The target, a DUF1871 domain-containing protein from Burkholderiaceae: MKRAFIGLDLEVKKVLLKEWDPIGVGASPEADDEYNSYVQGISRMLREEKTVDELYSYLRWIEVEHIGLDGDELHTRTVAHRLMNLDKATR

The starting binder, a 122-residue nanobody: EVQLQASGGGLVQAGGSLRLSCAASGSFFGPPPMAWYRQSPGKERELVAKSFGRRTNYADSVKGRFTISNDAAKNTVDLQMNSLKPEDTAVYYCNANSPSFSGGSFEVLSVWGQGTQVTVSS

Co-folded model of the target and the binder:
Amino acid sequence: MKRAFIGLDLEVKKVLLKEWDPIGVGASPEADDEYNSYVQGISRMLREEKTVDELYSYLRWIEVEHIGLDGDELHTRTVAHRLMNLDKATR
Amino acid sequence: EVQLQASGGGLVQAGGSLRLSCAASGSFFGPPPMAWYRQSPGKERELVAKSFGRRTNYADSVKGRFTISNDAAKNTVDLQMNSLKPEDTAVYYCNANSPSFSGGSFEVLSVWGQGTQVTVSS
């Protein structure tokens, strides 16, 4: 049973799955939770007002060191900016 | 700061099982990647198993015999070791990689627990 996200966590999850998706799993129900482990750390970075460069570096670290992909640096930077623009209050 | 405490080692006969546990204390930016390494006398430390998100990796020598599991609620990572062989004898270390921003930029800090001895007798 999947754990439900709300507020900022939910918005972060949506961006990771729909826009970042470095593996390319798409909207498959079986892969819905593929990126869930990264959501809370990213939400914390946003609430603590880390820079876009710090967030970009974190996403690249996941892509390269833990997923094992070369990644797309320009795309990932675009995703970092998109995350920075989420409404942190979401309320 | 993050600290790791490994436990569960011991002496076991070949074919037996042991379960190692690693408890993390301190503050993480979300659940960190966690891993088990081992080191035998005269050899370099080697990766045994690694867990992050839905991803796990195992050394070829332990595939099918060892299972890494993560409990984010308890901040623990366990290594279930079955069908143990004398060549599994080693000191086992747990490891976590934690993002840090204390220097004003992103960095990754590698944190190591103290080792726990596993001895497999023939």

The site was largely helical. On the target, Met45, Tyr58 and Trp61 offered nonpolar surface, flanked by charged residues such as Glu34, Arg44, Lys50 and Glu54 and by a stretch running from His66 to Gly68. All three binder loops (CDR1, CDR2 and CDR3) reached this face. Numbering is sequential along each chain, not by an antibody scheme.

Every structure and outcome here came from computational prediction, not from an experiment. Each step changed the baseline, the best binder so far, and changes were carried forward only where stated.

## Step 1

Gly30Ser/Pro99Asp/Phe106Ile altered a CDR1 glycine that grazed target Gly41 and two CDR3 residues lying against target Tyr58 and Trp61. As a result, predicted affinity fell sharply. No reliable pose emerged. Placing a charge against aromatic rings may have been costly, though no change was isolated.

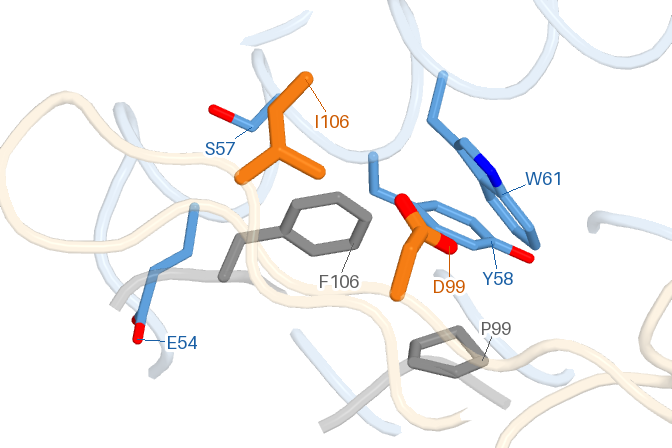
Phe106Ile/Pro99Asp overlaid on the baseline pose, with old side chains gray, new ones orange, and target Glu54, Ser57, Tyr58 and Trp61 blue. Throughout, dashed lines are the polar contacts of just the one model drawn; some don't hold up in repeat predictions, and the text doesn't count them.

## Step 2

Here Phe29Gln/Pro31Asn/Lys50Pro/Asn97Phe was examined. Phe29 had rested on target Arg44, Met45, Glu48 and Lys50, and Asn97 on target Trp61; Pro31 and the binder's own Lys50 made only glancing contact. Predicted binding was greatly diminished, with no dependable pose. Proline, lacking a backbone NH, may have disturbed the strand at position 50.

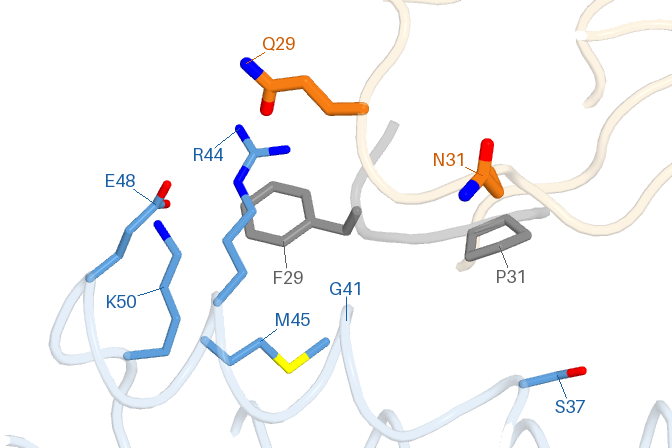
Phe29Gln/Pro31Asn overlaid on the baseline pose near target Ser37, Arg44 and Met45.

## Step 3

Pro33Thr/Lys50Tyr/Phe101Ile changed binder Lys50 again, along with Pro33, against target Trp61 and His66, and Phe101, against target Met45, Lys50 and Glu54. The nanobody ended up a much weaker predicted binder. Its placement was uncertain, leaving the cause open.

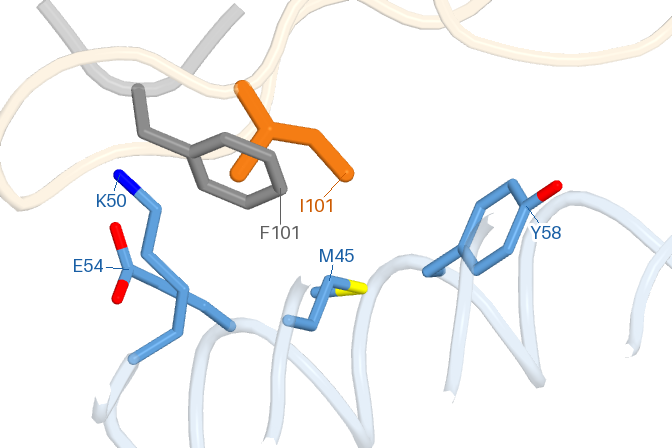
Phe101Ile with target Met45, Lys50, Glu54 and Tyr58.

## Step 4

Asn97Asp/Pro99Arg/Ser105Asn/Phe106Leu reworked CDR3, where Ser105 brushed target Glu54 and the other three met target Trp61. The variant was modelled as a far worse binder than the baseline and had no convincing pose. Two new charges beside tryptophan were a plausible liability.

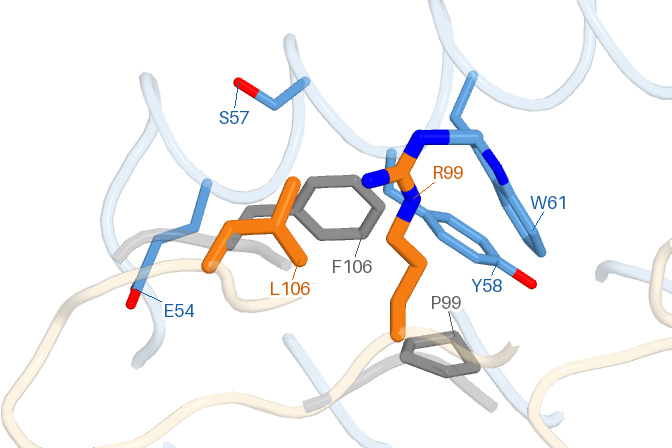
Phe106Leu/Pro99Arg with target Ser57, Tyr58 and Trp61.

## Step 5

Arg55Met/Phe101Leu/Ser105Ala replaced a CDR2 arginine paired with target Glu34, the ring against target Met45, and the serine near target Glu54. Versus the baseline, it was predicted to bind worse. The pose was unresolved, but methionine could not have kept the salt bridge.

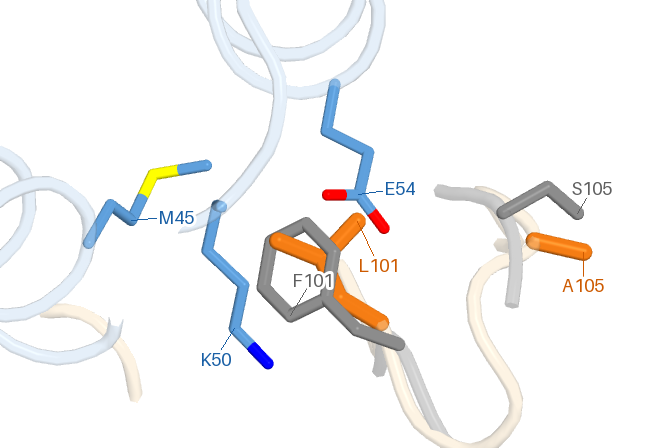
Phe101Leu/Ser105Ala with target Met45, Lys50 and Glu54.

## Step 6

Phe29Leu alone replaced the ring lying across target Arg44, Met45, Glu48 and Lys50. Computed affinity decreased, and no trustworthy pose remained. In this setting, the smaller leucine perhaps covered too little of that patch.

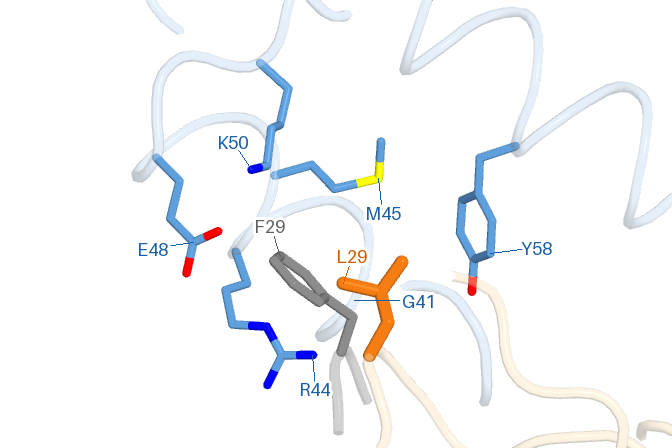
Phe29Leu with target Gly41, Arg44, Met45 and Tyr58.

## Step 7

Phe29Gln put a polar amide on the same target patch around Met45. Predicted binding was diminished, again without a firm pose. Glutamine was probably a poor substitute for the ring's nonpolar surface.

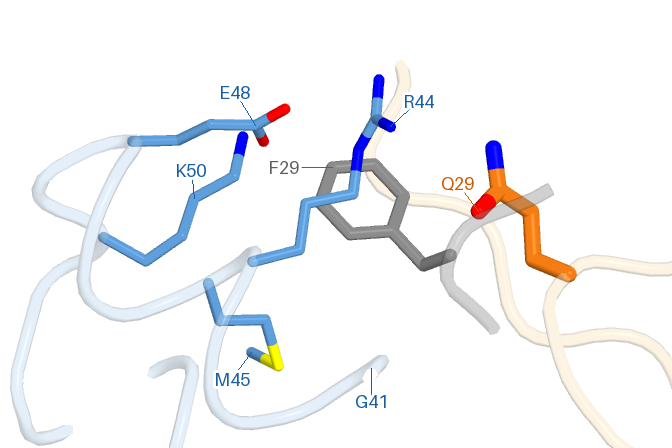
Phe29Gln with target Arg44, Met45, Glu48 and Lys50.

## Step 8

Phe106Tyr added a hydroxyl to the ring nestled against target Ser57, Tyr58 and Trp61. With it swapped in, the binder was expected to be much weaker. No pose was secure, but such a large effect from one hydroxyl suggested a tight or water-excluding spot.

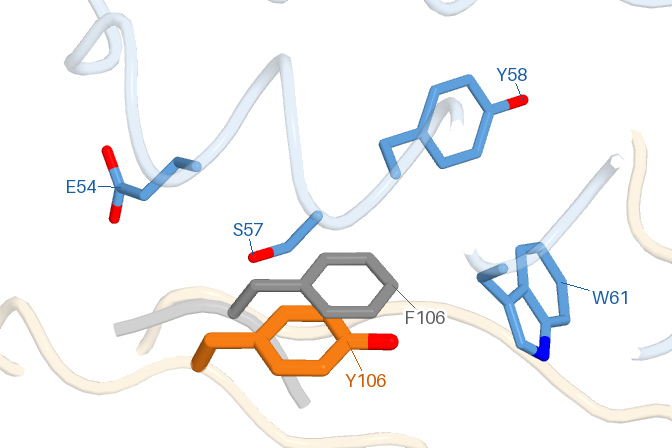
Phe106Tyr overlaid on the baseline pose near target Ser57, Tyr58 and Trp61.

## Step 9

Phe29Met/Arg55Pro/Phe101Tyr changed both rings touching target Met45 and the arginine paired with target Glu34. The variant was a worse predicted binder than the baseline. With no settled pose, lost charge pairing could not be separated from altered packing.

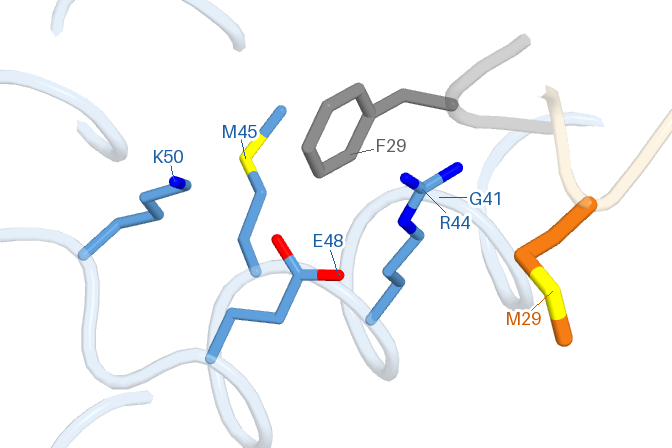
Phe29Met overlaid on the baseline pose near target Arg44, Met45 and Glu48.

## Step 10

Gly53Lys/Arg55Thr/Phe106His replaced a glycine skimming target Ser37, the partner of target Glu34, and the ring against target Tyr58 and Trp61. Versus the baseline, modelled binding was far worse, and the pose was unreliable. Histidine's polarity may have suited position 106 poorly, as tyrosine's seemed to.

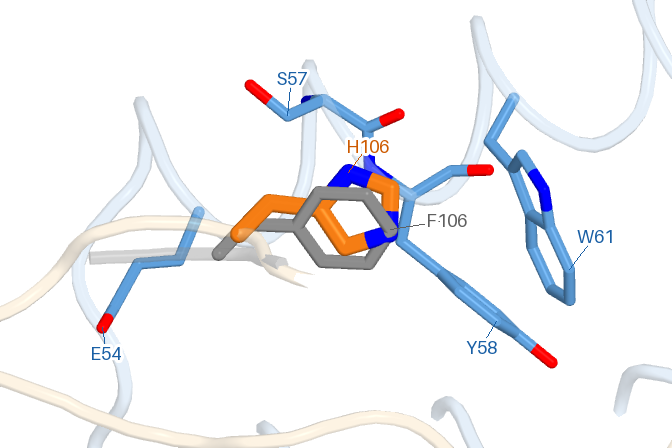
Phe106His overlaid on the baseline pose near target Ser57, Tyr58 and Trp61.

## Step 11

Phe29Leu/Pro33Val/Gly53Leu/Ser105Ala touched all three loops. Phe29 had covered the target's Met45 patch and Pro33 its Trp61 and His66, while Gly53 and Ser105 made little contact. Predicted affinity increased, and this became the baseline.

The pose shifted. Leu29 now met target Gly41 and Tyr58, Val33 kept proline's partners, and Ala105 stayed peripheral. Leu53 lay against target His66 and Ile67, forming a backbone hydrogen bond with His66. Binder Pro31 settled onto target Ser37, Tyr38 and His66, while binder Phe28 and Phe52 lost earlier contacts. Since Phe29Leu alone had lowered predicted binding, the gain apparently needed its companions.

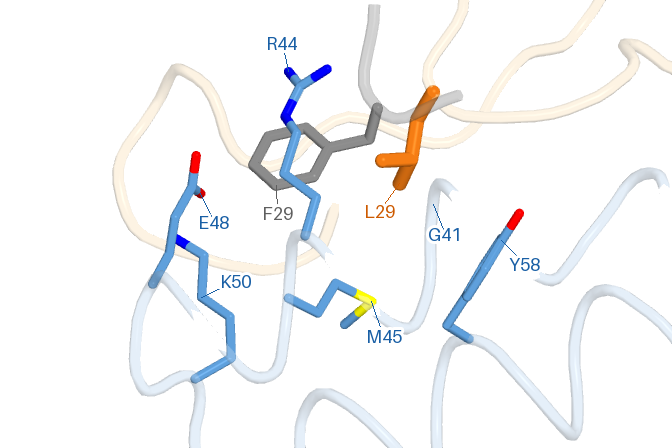
Phe29Leu with target Gly41, Arg44, Met45 and Tyr58.

## Step 12

Here Phe101Leu was examined alone, replacing the ring on target Met45, Lys50 and Glu54. Predicted binding was greatly enhanced, and the change was carried forward.

Leu101 touched target Arg44, Met45 and Lys50. Binder Gly104 and Phe106 gained backbone hydrogen bonds to target Lys50 and Glu54, respectively. Phe106 also traded target Trp61 for Met45, and Leu29 left target Tyr58. The smaller hydrophobe probably let CDR3 seat more closely. Step 5 had included this change with different companions and the earlier baseline, so context seemed to matter.

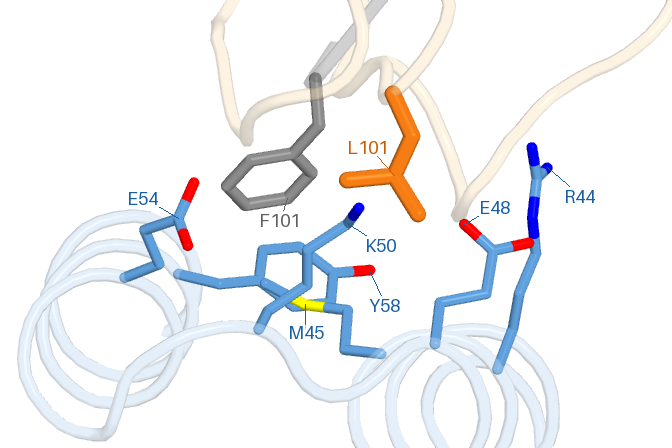
Phe101Leu with target Arg44, Met45, Lys50 and Glu54.

## Step 13

Arg55Lys replaced an arginine that now lay against target Gly68 and hydrogen-bonded to its backbone. The variant was predicted to bind about like the baseline, which stayed. Lysine kept the packing without the hydrogen bond, suggesting that the bond contributed little.

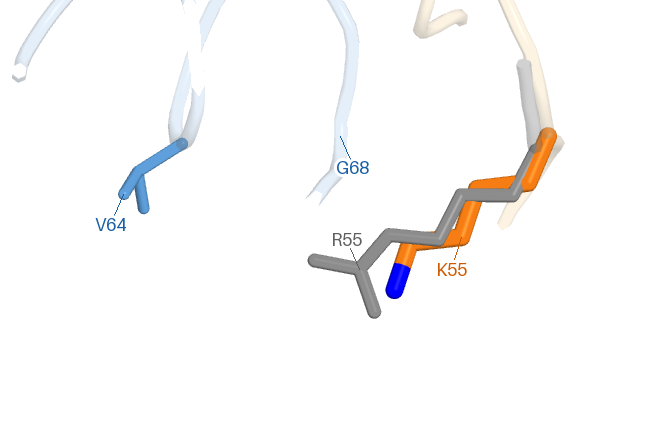
Arg55Lys with target Val64 and Gly68.

## Step 14

Leu53Tyr/Arg55Thr/Pro99Lys changed the binder's contacts with target His66 and Ile67, with Gly68, and with Tyr58 and Trp61, respectively. The variant was a far worse predicted binder and lacked a credible pose. As in steps 1 and 4, a charged residue had replaced Pro99, making that change a suspect.

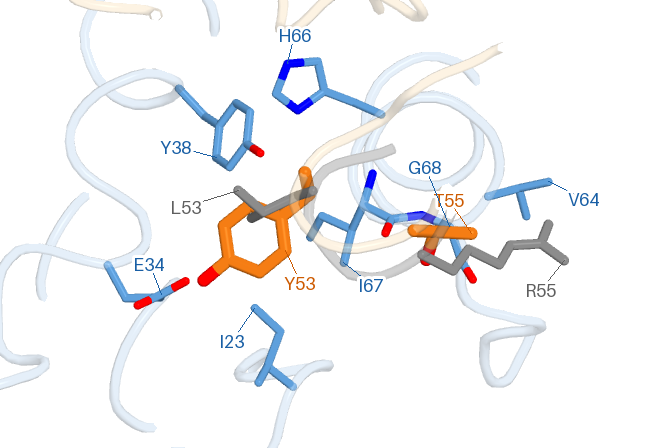
Leu53Tyr/Arg55Thr overlaid on the baseline pose near target His66, Ile67 and Gly68.

## Step 15

Phe52Leu/Arg55Ser/Ser98Val replaced a ring against target Glu65, Ile67 and Gly68, the arginine at target Gly68, and a serine with no lasting contact. Versus the baseline, it was predicted to bind better, and all three changes were kept.

Leu52 and Ser55 only grazed the target, and Val98 made no stable contact. Leu29 regained target Tyr58, while binder Val33 and Lys50 lost their contacts with target Glu65. These contacts did not explain the gain.

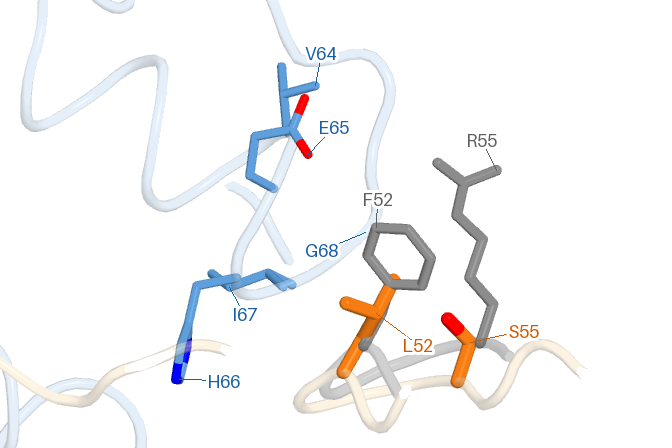
Phe52Leu/Arg55Ser with target Glu65, His66, Ile67 and Gly68.

## Step 16

Pro32Ser/Ala105Arg/Val108Phe changed two residues brushing target His66 and Glu54, respectively, and a valine against target Trp61. Computed affinity dropped steeply, with no clear pose. Crowding at the tryptophan or a looser CDR1 could have contributed.

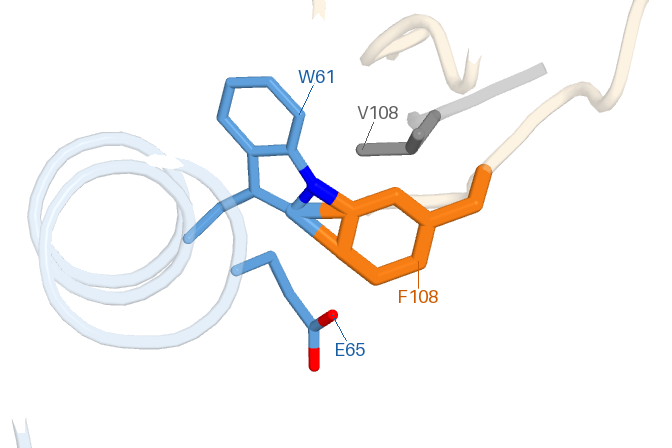
Val108Phe with target Trp61 and Glu65.

## Step 17

Leu29Phe/Leu53Gly/Ser55Arg/Leu101Phe restored four starting residues. Leu29 and Leu101 had shared target Met45, while Leu53 packed against target Ile67 and Ser55 skimmed it. Predicted binding was greatly diminished.

Both rings still reached target Met45, but binder Gly104 lost its hydrogen bond to target Lys50, and Phe106 returned from target Met45 to Trp61, largely undoing step 12. Gly53 kept its backbone bond to target His66, but its packing on Ile67 vanished, as did binder Arg54's backbone bond to that residue. Leucine's side chain may have helped hold CDR2 in place.

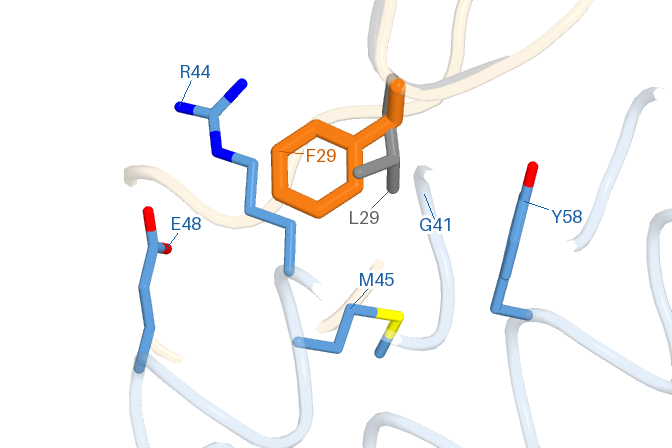
Leu29Phe with target Gly41, Arg44, Met45 and Tyr58.

## Step 18

Leu29Tyr/Arg54His/Leu101Ser replaced both leucines on target Met45 and an arginine that formed a salt bridge with target Glu34 and lay against Ile23 and Ile67. The nanobody ended up a weaker predicted binder.

Tyr29 hydrogen-bonded to target Glu48 and Lys50, His54 to Glu34, and Ser101 to Lys50 and Glu54. However, the salt bridge, position 101's nonpolar packing and the backbone bonds from binder Gly104 and Phe106 disappeared. New polar contacts, which must compete with water, apparently did not compensate.

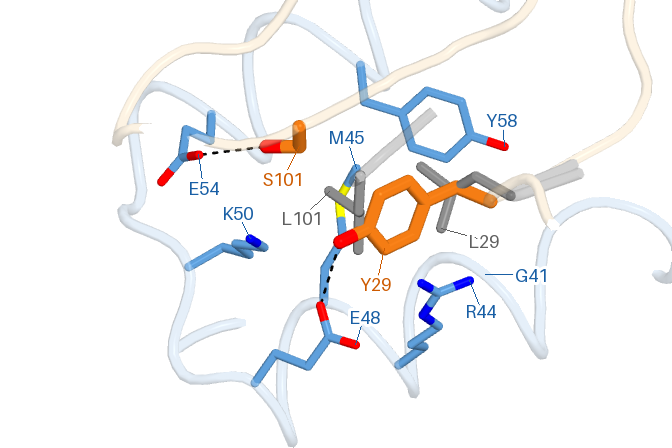
Leu29Tyr/Leu101Ser with target Met45, Glu48, Lys50 and Glu54.

## Step 19

Leu53Ser/Leu101Arg/Phe106Asn made three hydrophobes polar: Leu53 had covered target Ile67, and the other two target Met45, with Phe106 also reaching Tyr58. The variant was modelled as a far worse binder than the baseline. No reliable pose survived, probably because so much nonpolar packing was removed.

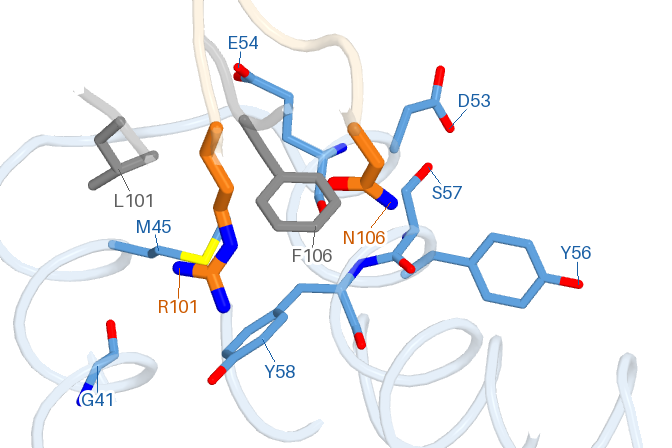
Phe106Asn/Leu101Arg overlaid on the baseline pose near target Met45, Glu54 and Tyr58.

## What the target favored

The best design came from step 15 and carried Phe29Leu/Pro33Val/Phe52Leu/Gly53Leu/Arg55Ser/Ser98Val/Phe101Leu/Ser105Ala. It was predicted to bind far better than the start, with a confidently modelled interface.

Its sequence: EVQLQASGGGLVQAGGSLRLSCAASGSFLGPPVMAWYRQSPGKERELVAKSLLRSTNYADSVKGRFTISNDAAKNTVDLQMNSLKPEDTAVYYCNANVPSLSGGAFEVLSVWGQGTQVTVSS

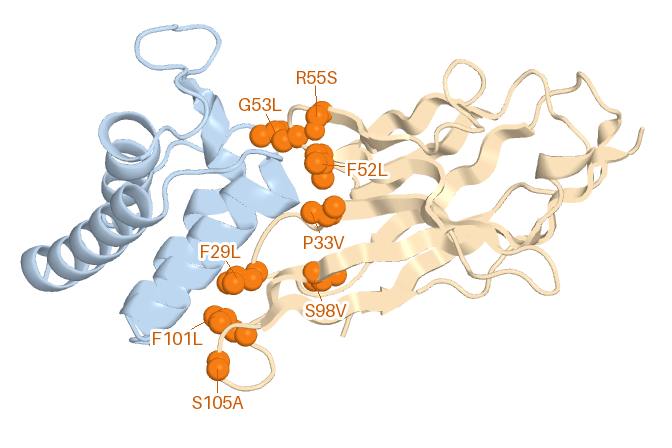
The whole final complex, with the target pale blue, the binder pale orange and changed side chains as orange spheres.

The predictions favored moderately sized hydrophobes around the target's Met45 and Tyr58. Leucine at binder position 101 had the clearest support, whereas leucine at 29 was favored only in combination. Position 106 appeared to need phenylalanine, since every variant replacing it fared far worse, although only tyrosine was tested alone. Compact nonpolar residues, the binder's Val33, Pro99 and Val108, covered target Trp61, and its Pro31 lay against target Tyr38.

The favored polar contacts were backbone hydrogen bonds, from binder Leu53 and Arg54 to target His66 and Ile67 and from binder Gly104 and Phe106 to target Lys50 and Glu54, plus the salt bridge between binder Arg54 and target Glu34. In the shifted pose, binder position 55 did not need arginine.

Mostly on evidence from combined changes, the predictions argued against charge at binder position 99, polar residues at 101 or 106, and extra bulk at 101 or 108. They favored nonpolar side chains that fitted closely enough to let the loop backbones reach the target.